**Researcher:** The target is LIM domain only protein 3: SPDFIQLGSSHAALVQPDTKPKGCAGCNRKIKDRYLLKALDKYWHEDCLKCACCDCRLGEVGSTLYTKANLILCRRDYLRLFGVTGNCAACSKLIPAFEMVMRAKDNVYHLDCFACQLCNQRFCVGDKFFLKNNMILCQTDYEEGLMKEGYAPQVR

The starting design is an 84-residue minibinder: MKRLHVRVLLAILFYTEDENGEFTPDQQDFTLEKDIDVPDDTSEEDFRIIVRARFLNSIERAKDRVRRRYRVKGLGYKFQIIVQ

Folding the sequences together gives this model.
């Protein structure tokens, strides 16, 4: 199931009763405004129901909010944090957006998978790597591959 | 809720292509700091999610700074969280 709520008219611009002011779930202060928002079984100032990443306001009718880890997020930032990045070009497994990745050309890799695909050597700062036939190669294996291609007779 | 001072040690990992078509990996490091509010019973997993969310734009700005300074052909990052 998706972890989102689309706000309707029952959530926004509610008139606060005259008896006891409601507490704001965002700032933990009493709401003294005439109007408030009700969302997630809590009450909010209009400015306090907002995305944790970009601070955009989410309390308008038609807005969609996502929740995770006690965060409230807009759709864009939810997808940046929890969407998918794609499939690792080395191991073919799906990479969640929250994982740290390495990108090269049109490919994405888990950090641990970004290594020479023949010898599994990782690359330190200053090391060179090469791309051949969509494979990541260290300098040694790249040069050895070129020598084998130049050494082997061509099929006619 | 509790208020924590969080330091993120961010490493931007990237490649440059030289005139011979060879790729050279490089790294630039950043220190990012914010005070963040966290629920009292936050799990380790949720804490990492909260930190990633609160530093998301700062991480993106660091990536853009690297892209502007270098001729970048690939870019990734990693980070370490320190609570003080």
């Amino acid at each position: 199931s998706p972890d989102f709520i689309q706000l309707g008219s029952s959530h926004a611009a509610l008139v606060q009763p005259d008896t006891k002011p409601k507490g704001c779930a965002g700032c933990n202060r009493k709401i003294k405004d005439r109007y408030l928002l009700k969302a997630l079984d809590k009450y909010w100032h209009e400015d306090c129901l907002k995305c944790a990443c970009c601070d955009c306001r989410l309390g308008e009718v038609g807005s969609t909010l996502y929740t995770k880890a006690n965060l409230i997020l807009c759709r864009r930032d939810y997808l940046r944090l929890f969407g998918v990045t794609g499939n690792c070009a080395a191991c073919s497994k799906l990479i969640p957006a929250f994982e740290m990745v390495m990108r090269a050309k049109d490919n994405v890799y888990h950090l641990d998978c970004f290594a020479c695909q023949l010898c599994n050597q990782r690359f330190c700062v200053g090391d060179k790597f090469f791309l051949k036939n969509n494979m990541i190669l260290c300098q040694t294996d790249y040069e050895e591959g070129l020598m084998k291609e130049g050494y082997a007779p061509q099929v006619r | 809720m509790k208020r924590l001072h969080v330091r993120v040690l961010l490493a931007i990992l990237f490649y440059t292509e030289d005139e011979n078509g060879e790729f050279t990996p490089d790294q630039q490091d950043f220190t990012l700091e914010k005070d963040i509010d966290v629920p009292d019973d936050t799990s380790e997993e949720d804490f990492r999610i909260i930190v990633r969310a609160r530093f998301l734009n700062s991480i993106e700005r660091a990536k853009d700074r690297v892209r502007r300074r270098y001729r970048v052909k690939g870019l990734g990052y990693k980070f370490q969280i320190i609570v003080q």

How does it sit?

**Modeller:** All structures and binding effects here are computed, not measured. The binder's second strand forms backbone hydrogen bonds with target Gly126 and Phe129, while its Tyr15 rests against target Met102, Phe114 and Phe129. Its helix lies across target Cys53, Ala69, Leu71, Leu81 and Phe98, and its third strand meets target Met100 and Arg103.

**Researcher:** Taking that as the parent, would I49Y make binding worse or better?

**Modeller:** Neither, in the prediction. On the binder's helix, tyrosine keeps isoleucine's contacts with target Ala69 and Phe82 and also reaches Phe98. The extra packing brings no clear benefit, so Ile49 stays.

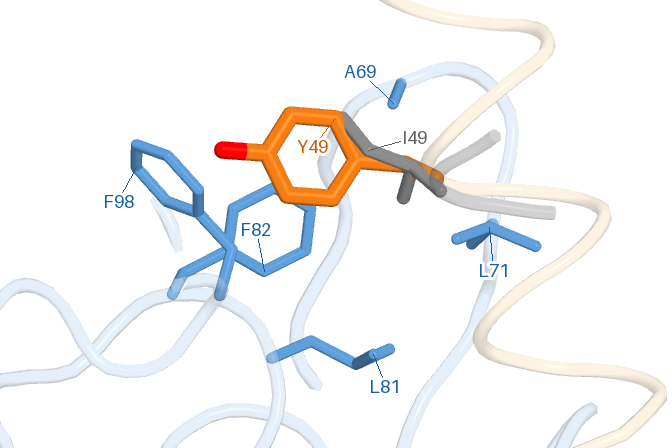
I49Y, with the old side chain gray, the new one orange, and target residues including Ala69, Phe82 and Phe98 blue. The close-ups each come from a single predicted structure, whose polar contacts are dashed; the text counts only contacts that most of the models share.

**Researcher:** Does G76E make the association less stable?

**Modeller:** Yes, it is predicted to. The third-strand glycine only grazes the target, whereas glutamate lies against target Met100 and Met102, and binder Phe23 loses its backbone bond to target Phe129. A charge may be unwelcome on that greasy surface.

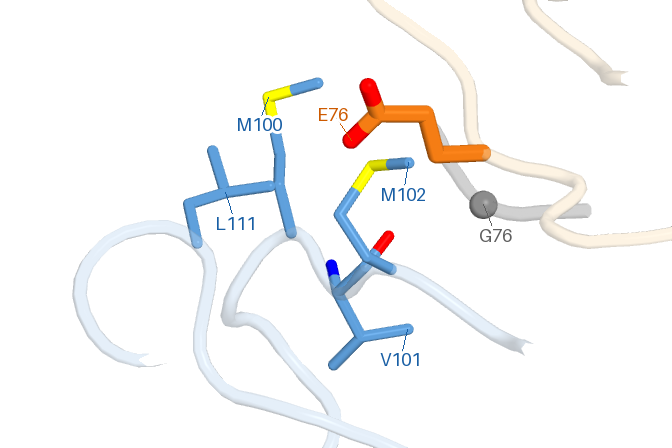
G76E beside target Met100, Val101 and Met102.

**Researcher:** Does the F23G mutant retain less affinity than the parent?

**Modeller:** No, predicted affinity is about the same. Glycine gives up the ring's packing against target Phe129 and Leu131 but keeps the backbone bond to Phe129. This second-strand ring seems dispensable, though the parent keeps it.

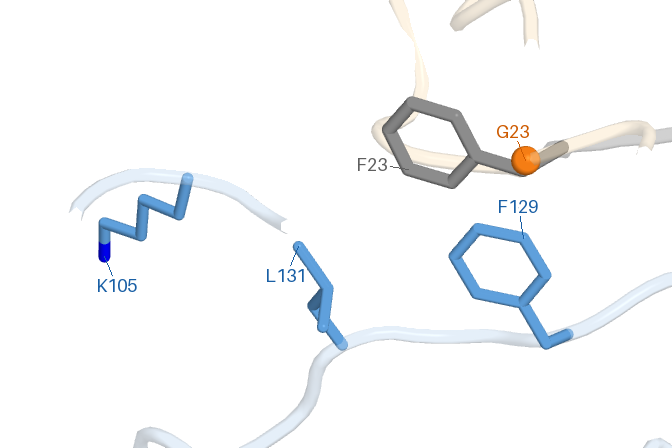
F23G beside target Lys105, Phe129 and Leu131.

**Researcher:** Does Q27M/K78Y favour or disfavour binding?

**Modeller:** It disfavours binding in the model. On the second strand, methionine loses glutamine's faint contact with target Val125. On the third, tyrosine settles against target Met100, which lysine only skimmed. These contacts don't explain the decline, and neither substitution can take the blame alone.

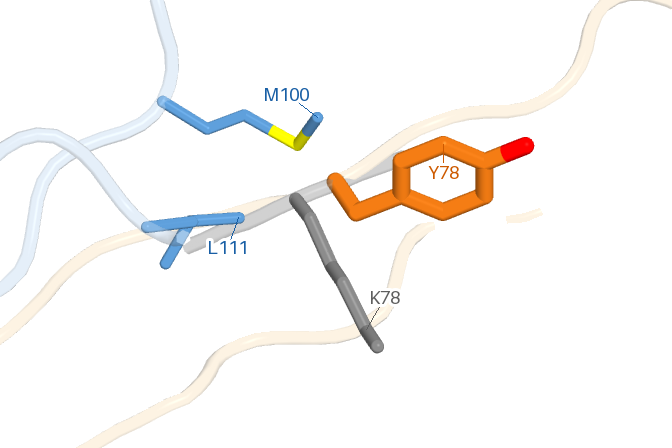
K78Y beside target Met100 and Leu111.

**Researcher:** Would R54K/L75M make binding worse or better?

**Modeller:** Neither, as modelled. Lysine on the helix, like arginine, hardly reaches target Ala52. Methionine on the third strand loses leucine's backbone bond to target Arg103, at no evident cost to the pair.

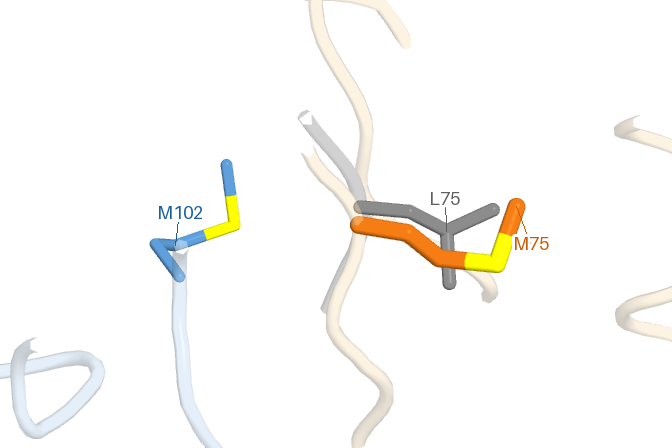
L75M beside target Met102.

**Researcher:** Does F23P/R52L destabilise the association?

**Modeller:** No, computed stability is about the same. Proline, lacking an amide hydrogen, loses the backbone bond to target Phe129 along with the ring's packing. On the helix, leucine keeps arginine's contact with target Phe98 and adds Leu81. A gain may offset a loss, or both may matter little.

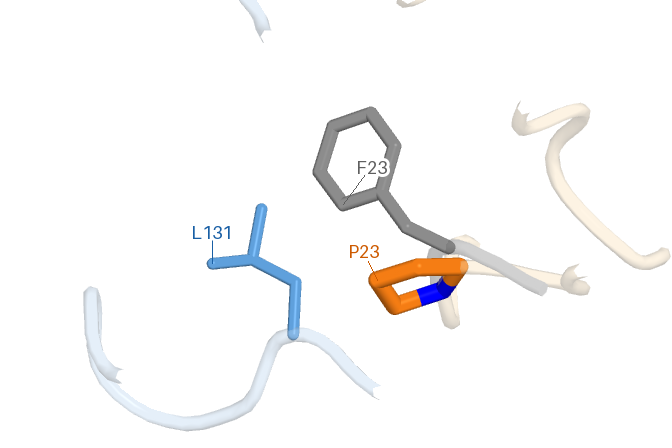
F23P near target Leu131, with the old binder laid onto the new pose.

**Researcher:** Does F23M/A53Y retain less affinity than the parent?

**Modeller:** Yes, it is expected to retain less. The mutant has no reliable placement, so its contacts can't be read. In the parent, the helix's Ala53 sits just within reach of target Cys53, Leu71 and Leu81. Tyrosine may be too bulky there, although its effect isn't isolated.

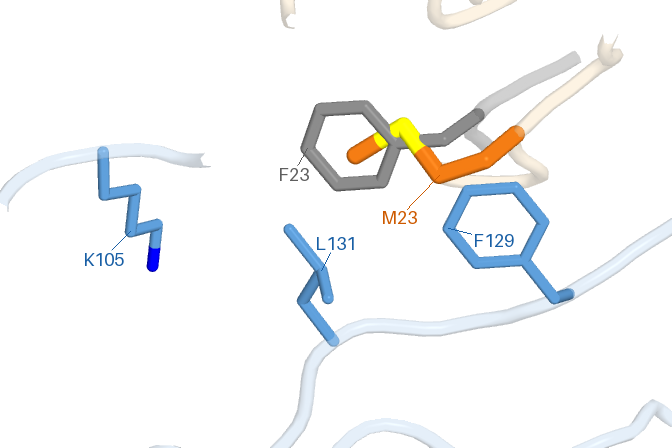
F23M with target Lys105, Phe129 and Leu131.

**Researcher:** Does Y15F favour or disfavour binding?

**Modeller:** It favours predicted binding, and this mutant becomes the parent. The first-strand ring keeps target Met102, Phe114 and Phe129 and adds Ala104, while binder Pro25 gains target Phe123 and Cys124. Shedding the hydroxyl probably suits this nonpolar patch, where a polar group is costly to bury.

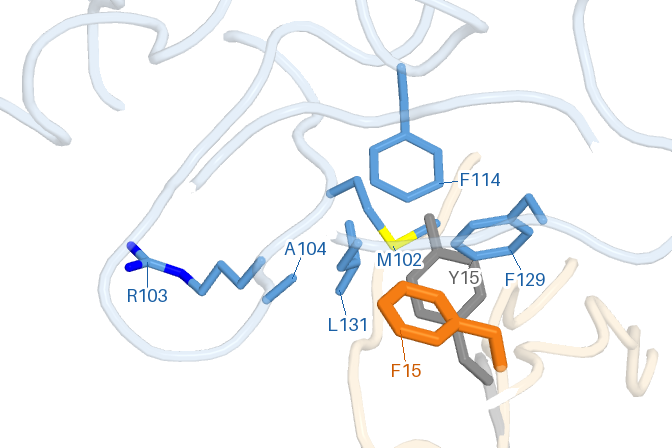
Y15F among target Met102, Ala104, Phe114 and Phe129.

**Researcher:** Would T24E make this new parent worse or better at binding?

**Modeller:** Neither, by the prediction. The second-strand threonine only brushes target Lys128, whereas glutamate forms a salt bridge with it. The attraction may just repay the cost of drawing both charges away from water. Binder Thr24 stays.

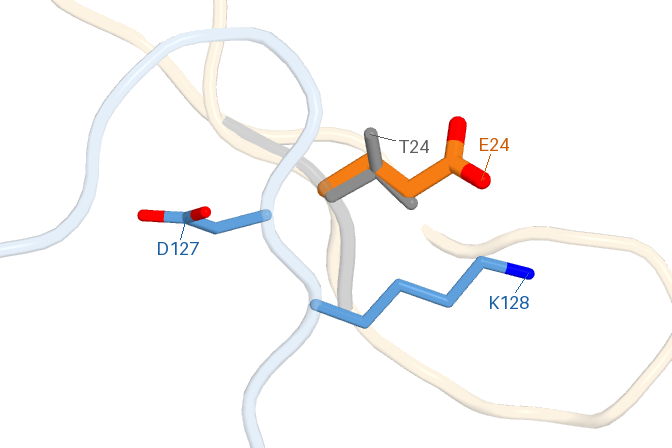
T24E beside target Asp127 and Lys128.

**Researcher:** Does A53V/R54K make the association less stable?

**Modeller:** Yes, far less stable in the model, with no dependable docking arrangement. Both original helix residues touch the target only lightly. Since R54K was tolerated alongside L75M, suspicion falls on valine, which is bulkier than alanine and less suited to a helix. Crowding would also fit the A53Y mutant, but remains an inference.

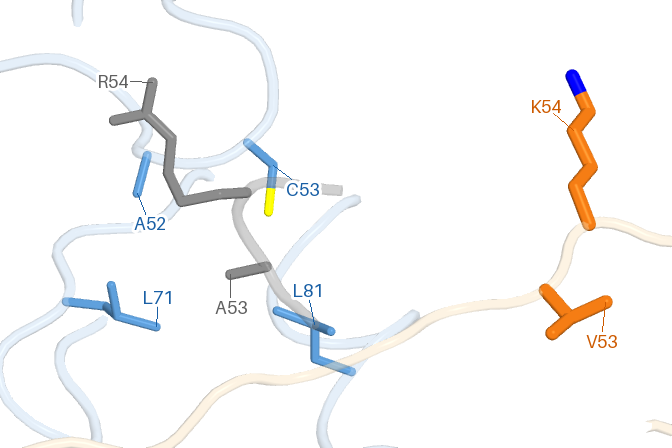
A53V/R54K laid onto the earlier design's pose, with target Ala52, Cys53, Leu71 and Leu81.

**Researcher:** Does G74P retain less affinity than the parent?

**Modeller:** Yes, far less is predicted. The third-strand glycine skims target Met102, Arg103 and Ala104, while proline makes no lasting contact. Binder Phe15 also loses target Ala104, and binder Arg52 loses target Leu81. Proline's rigid ring may distort the strand and shift the wider interface.

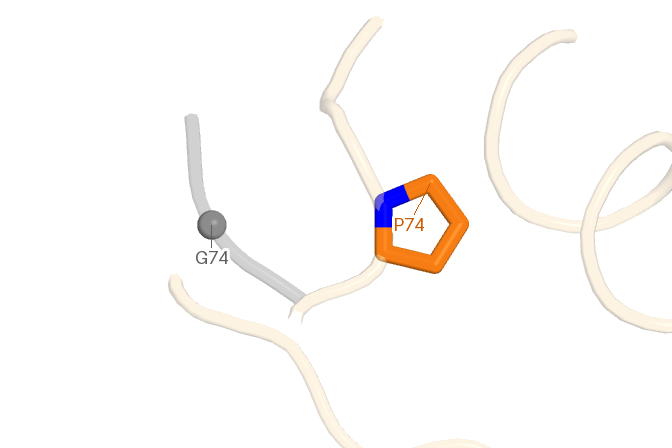
G74P, with the old binder laid onto the new pose and no target residue close enough to draw.

**Researcher:** Does P25L/N57R favour or disfavour binding?

**Modeller:** It does neither, as computed. Leucine makes backbone bonds to target Gly126 and Asp127 but keeps only Phe123 among proline's packing partners. On the helix, arginine trades asparagine's hydrogen bonds to target Cys53 and Arg80 for contact with Cys54, near the like charge of target Arg76. These effects may cancel.

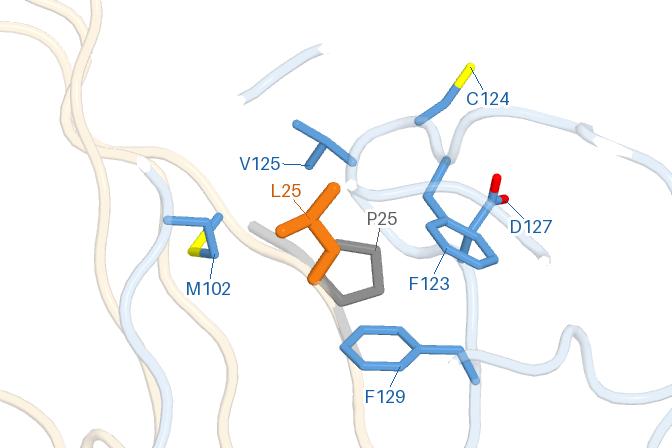
P25L beside target Phe123, Cys124, Asp127 and Phe129.

**Researcher:** Would P25M make binding worse or better?

**Modeller:** Better, in the prediction, and it is carried forward. Methionine makes the same backbone bonds as leucine, but preserves proline's packing with target Phe123, Cys124 and Phe129 and extends to Met102 and Phe114. Its long, unbranched chain plausibly fills the patch that binder Phe15 also touches. Meanwhile, binder Glu22 exchanges its salt bridge with target Lys128 for a hydrogen bond to target Gln139.

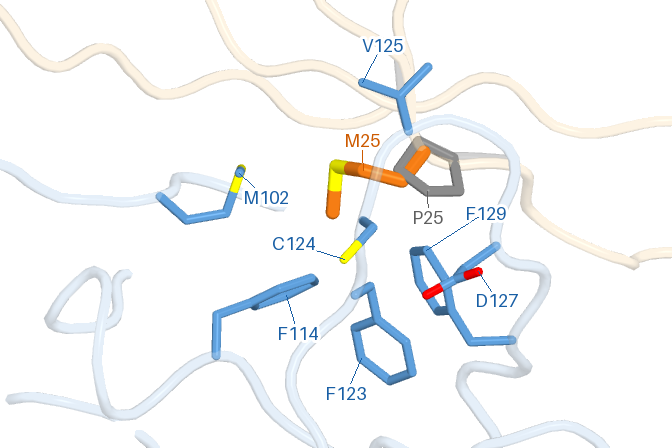
P25M among target Met102, Phe114, Phe123, Cys124 and Phe129.

**Researcher:** Does F23Y/L75M destabilise the association?

**Modeller:** No, modelled stability is about the same. Tyrosine reproduces phenylalanine's contacts with target Phe129, Phe130 and Leu131, and this time methionine keeps the backbone bond to target Arg103. Neither substitution is kept.

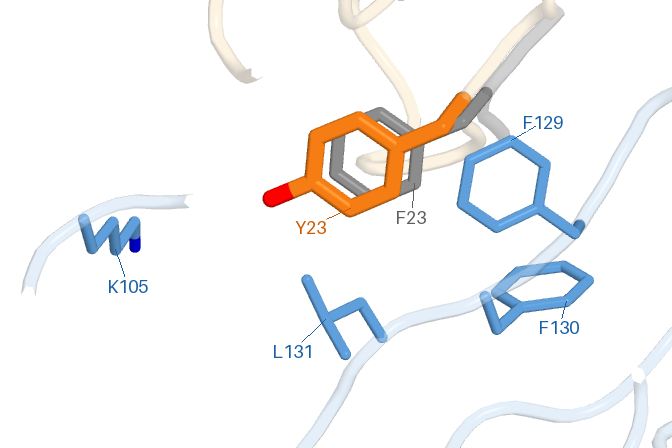
F23Y beside target Phe129, Phe130 and Leu131.

**Researcher:** Does E22M/E60D retain less affinity than the parent?

**Modeller:** No, it is predicted to hold more, and becomes the parent. On the second strand, methionine loses glutamate's hydrogen bond but spreads its packing from target Lys128 and Phe130 to Phe129, Gln139 and Tyr142. On the helix, aspartate forms a salt bridge with target Arg80, which glutamate scarcely touched. Binder Asp18 also pairs with target Lys128, though binder Asn57 loses its bond to Arg80. Broader packing and charge pairing could both help, so the credit can't be divided.

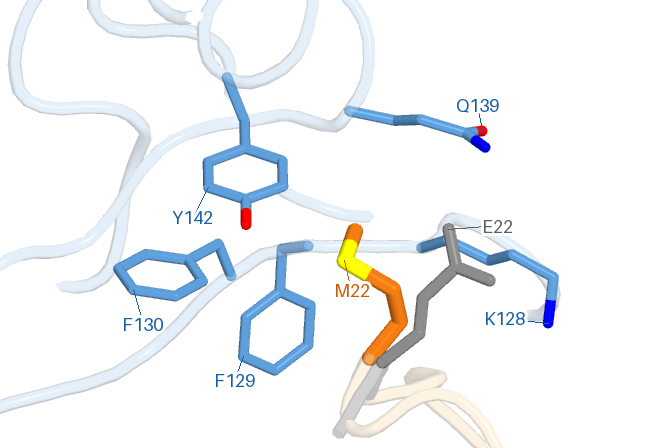
E22M among target Lys128, Phe129, Phe130, Gln139 and Tyr142.

**Researcher:** Does Q27M/D46N favour or disfavour binding?

**Modeller:** It does neither in the model, so the parent stands. Methionine rests more fully against target Val125 than glutamine did, while asparagine on the helix loosens aspartate's contact with target Ala69.

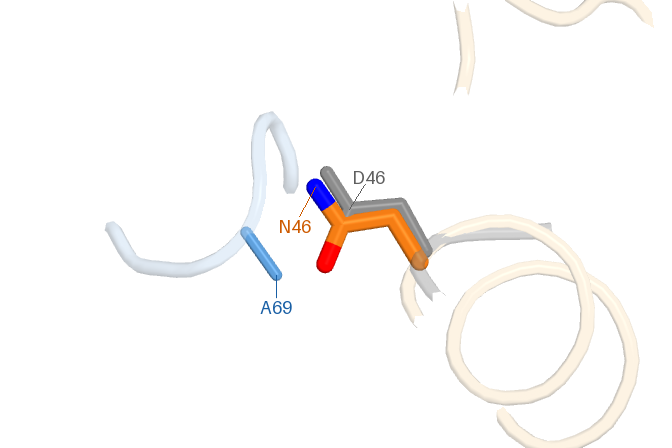
D46N beside target Ala69.

**Researcher:** Which design comes out best overall?

**Modeller:** The one carrying Y15F/E22M/P25M/E60D, with a confidently modelled interface and far better predicted binding than the start: MKRLHVRVLLAILFFTEDENGMFTMDQQDFTLEKDIDVPDDTSEEDFRIIVRARFLNSIDRAKDRVRRRYRVKGLGYKFQIIVQ

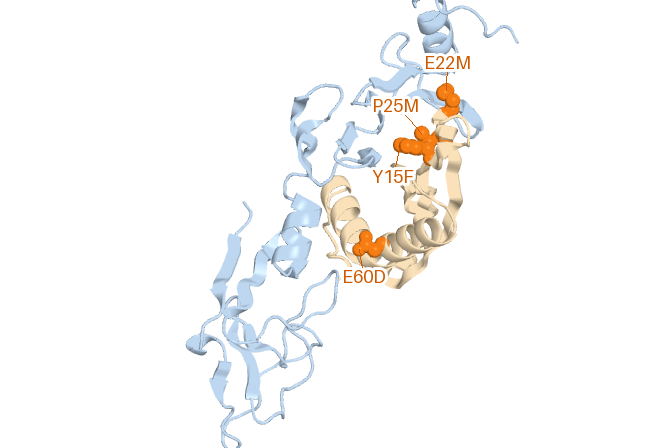
The final complex, with the target pale blue, the binder pale orange and the Y15F/E22M/P25M/E60D side chains as orange spheres.

**Researcher:** What does this target want from a binder?

**Modeller:** Most clearly, the predictions favour nonpolar side chains against target Met102, Phe114 and Phe129: phenylalanine at binder position 15, and flexible methionine at 25, whose backbone also bonds to the target. As a pair, they favour methionine at 22, reaching target Phe130 and Tyr142, and aspartate at 60, facing target Arg80.

They also favour keeping binder Gly74, Gly76 and probably Ala53, so avoid proline at 74, glutamate at 76 and added bulk at 53. Q27M/K78Y is disfavoured too, for unclear reasons. Binder position 23 tolerates very different side chains, and an extra contact, as at 24 or 49, need not improve predicted binding.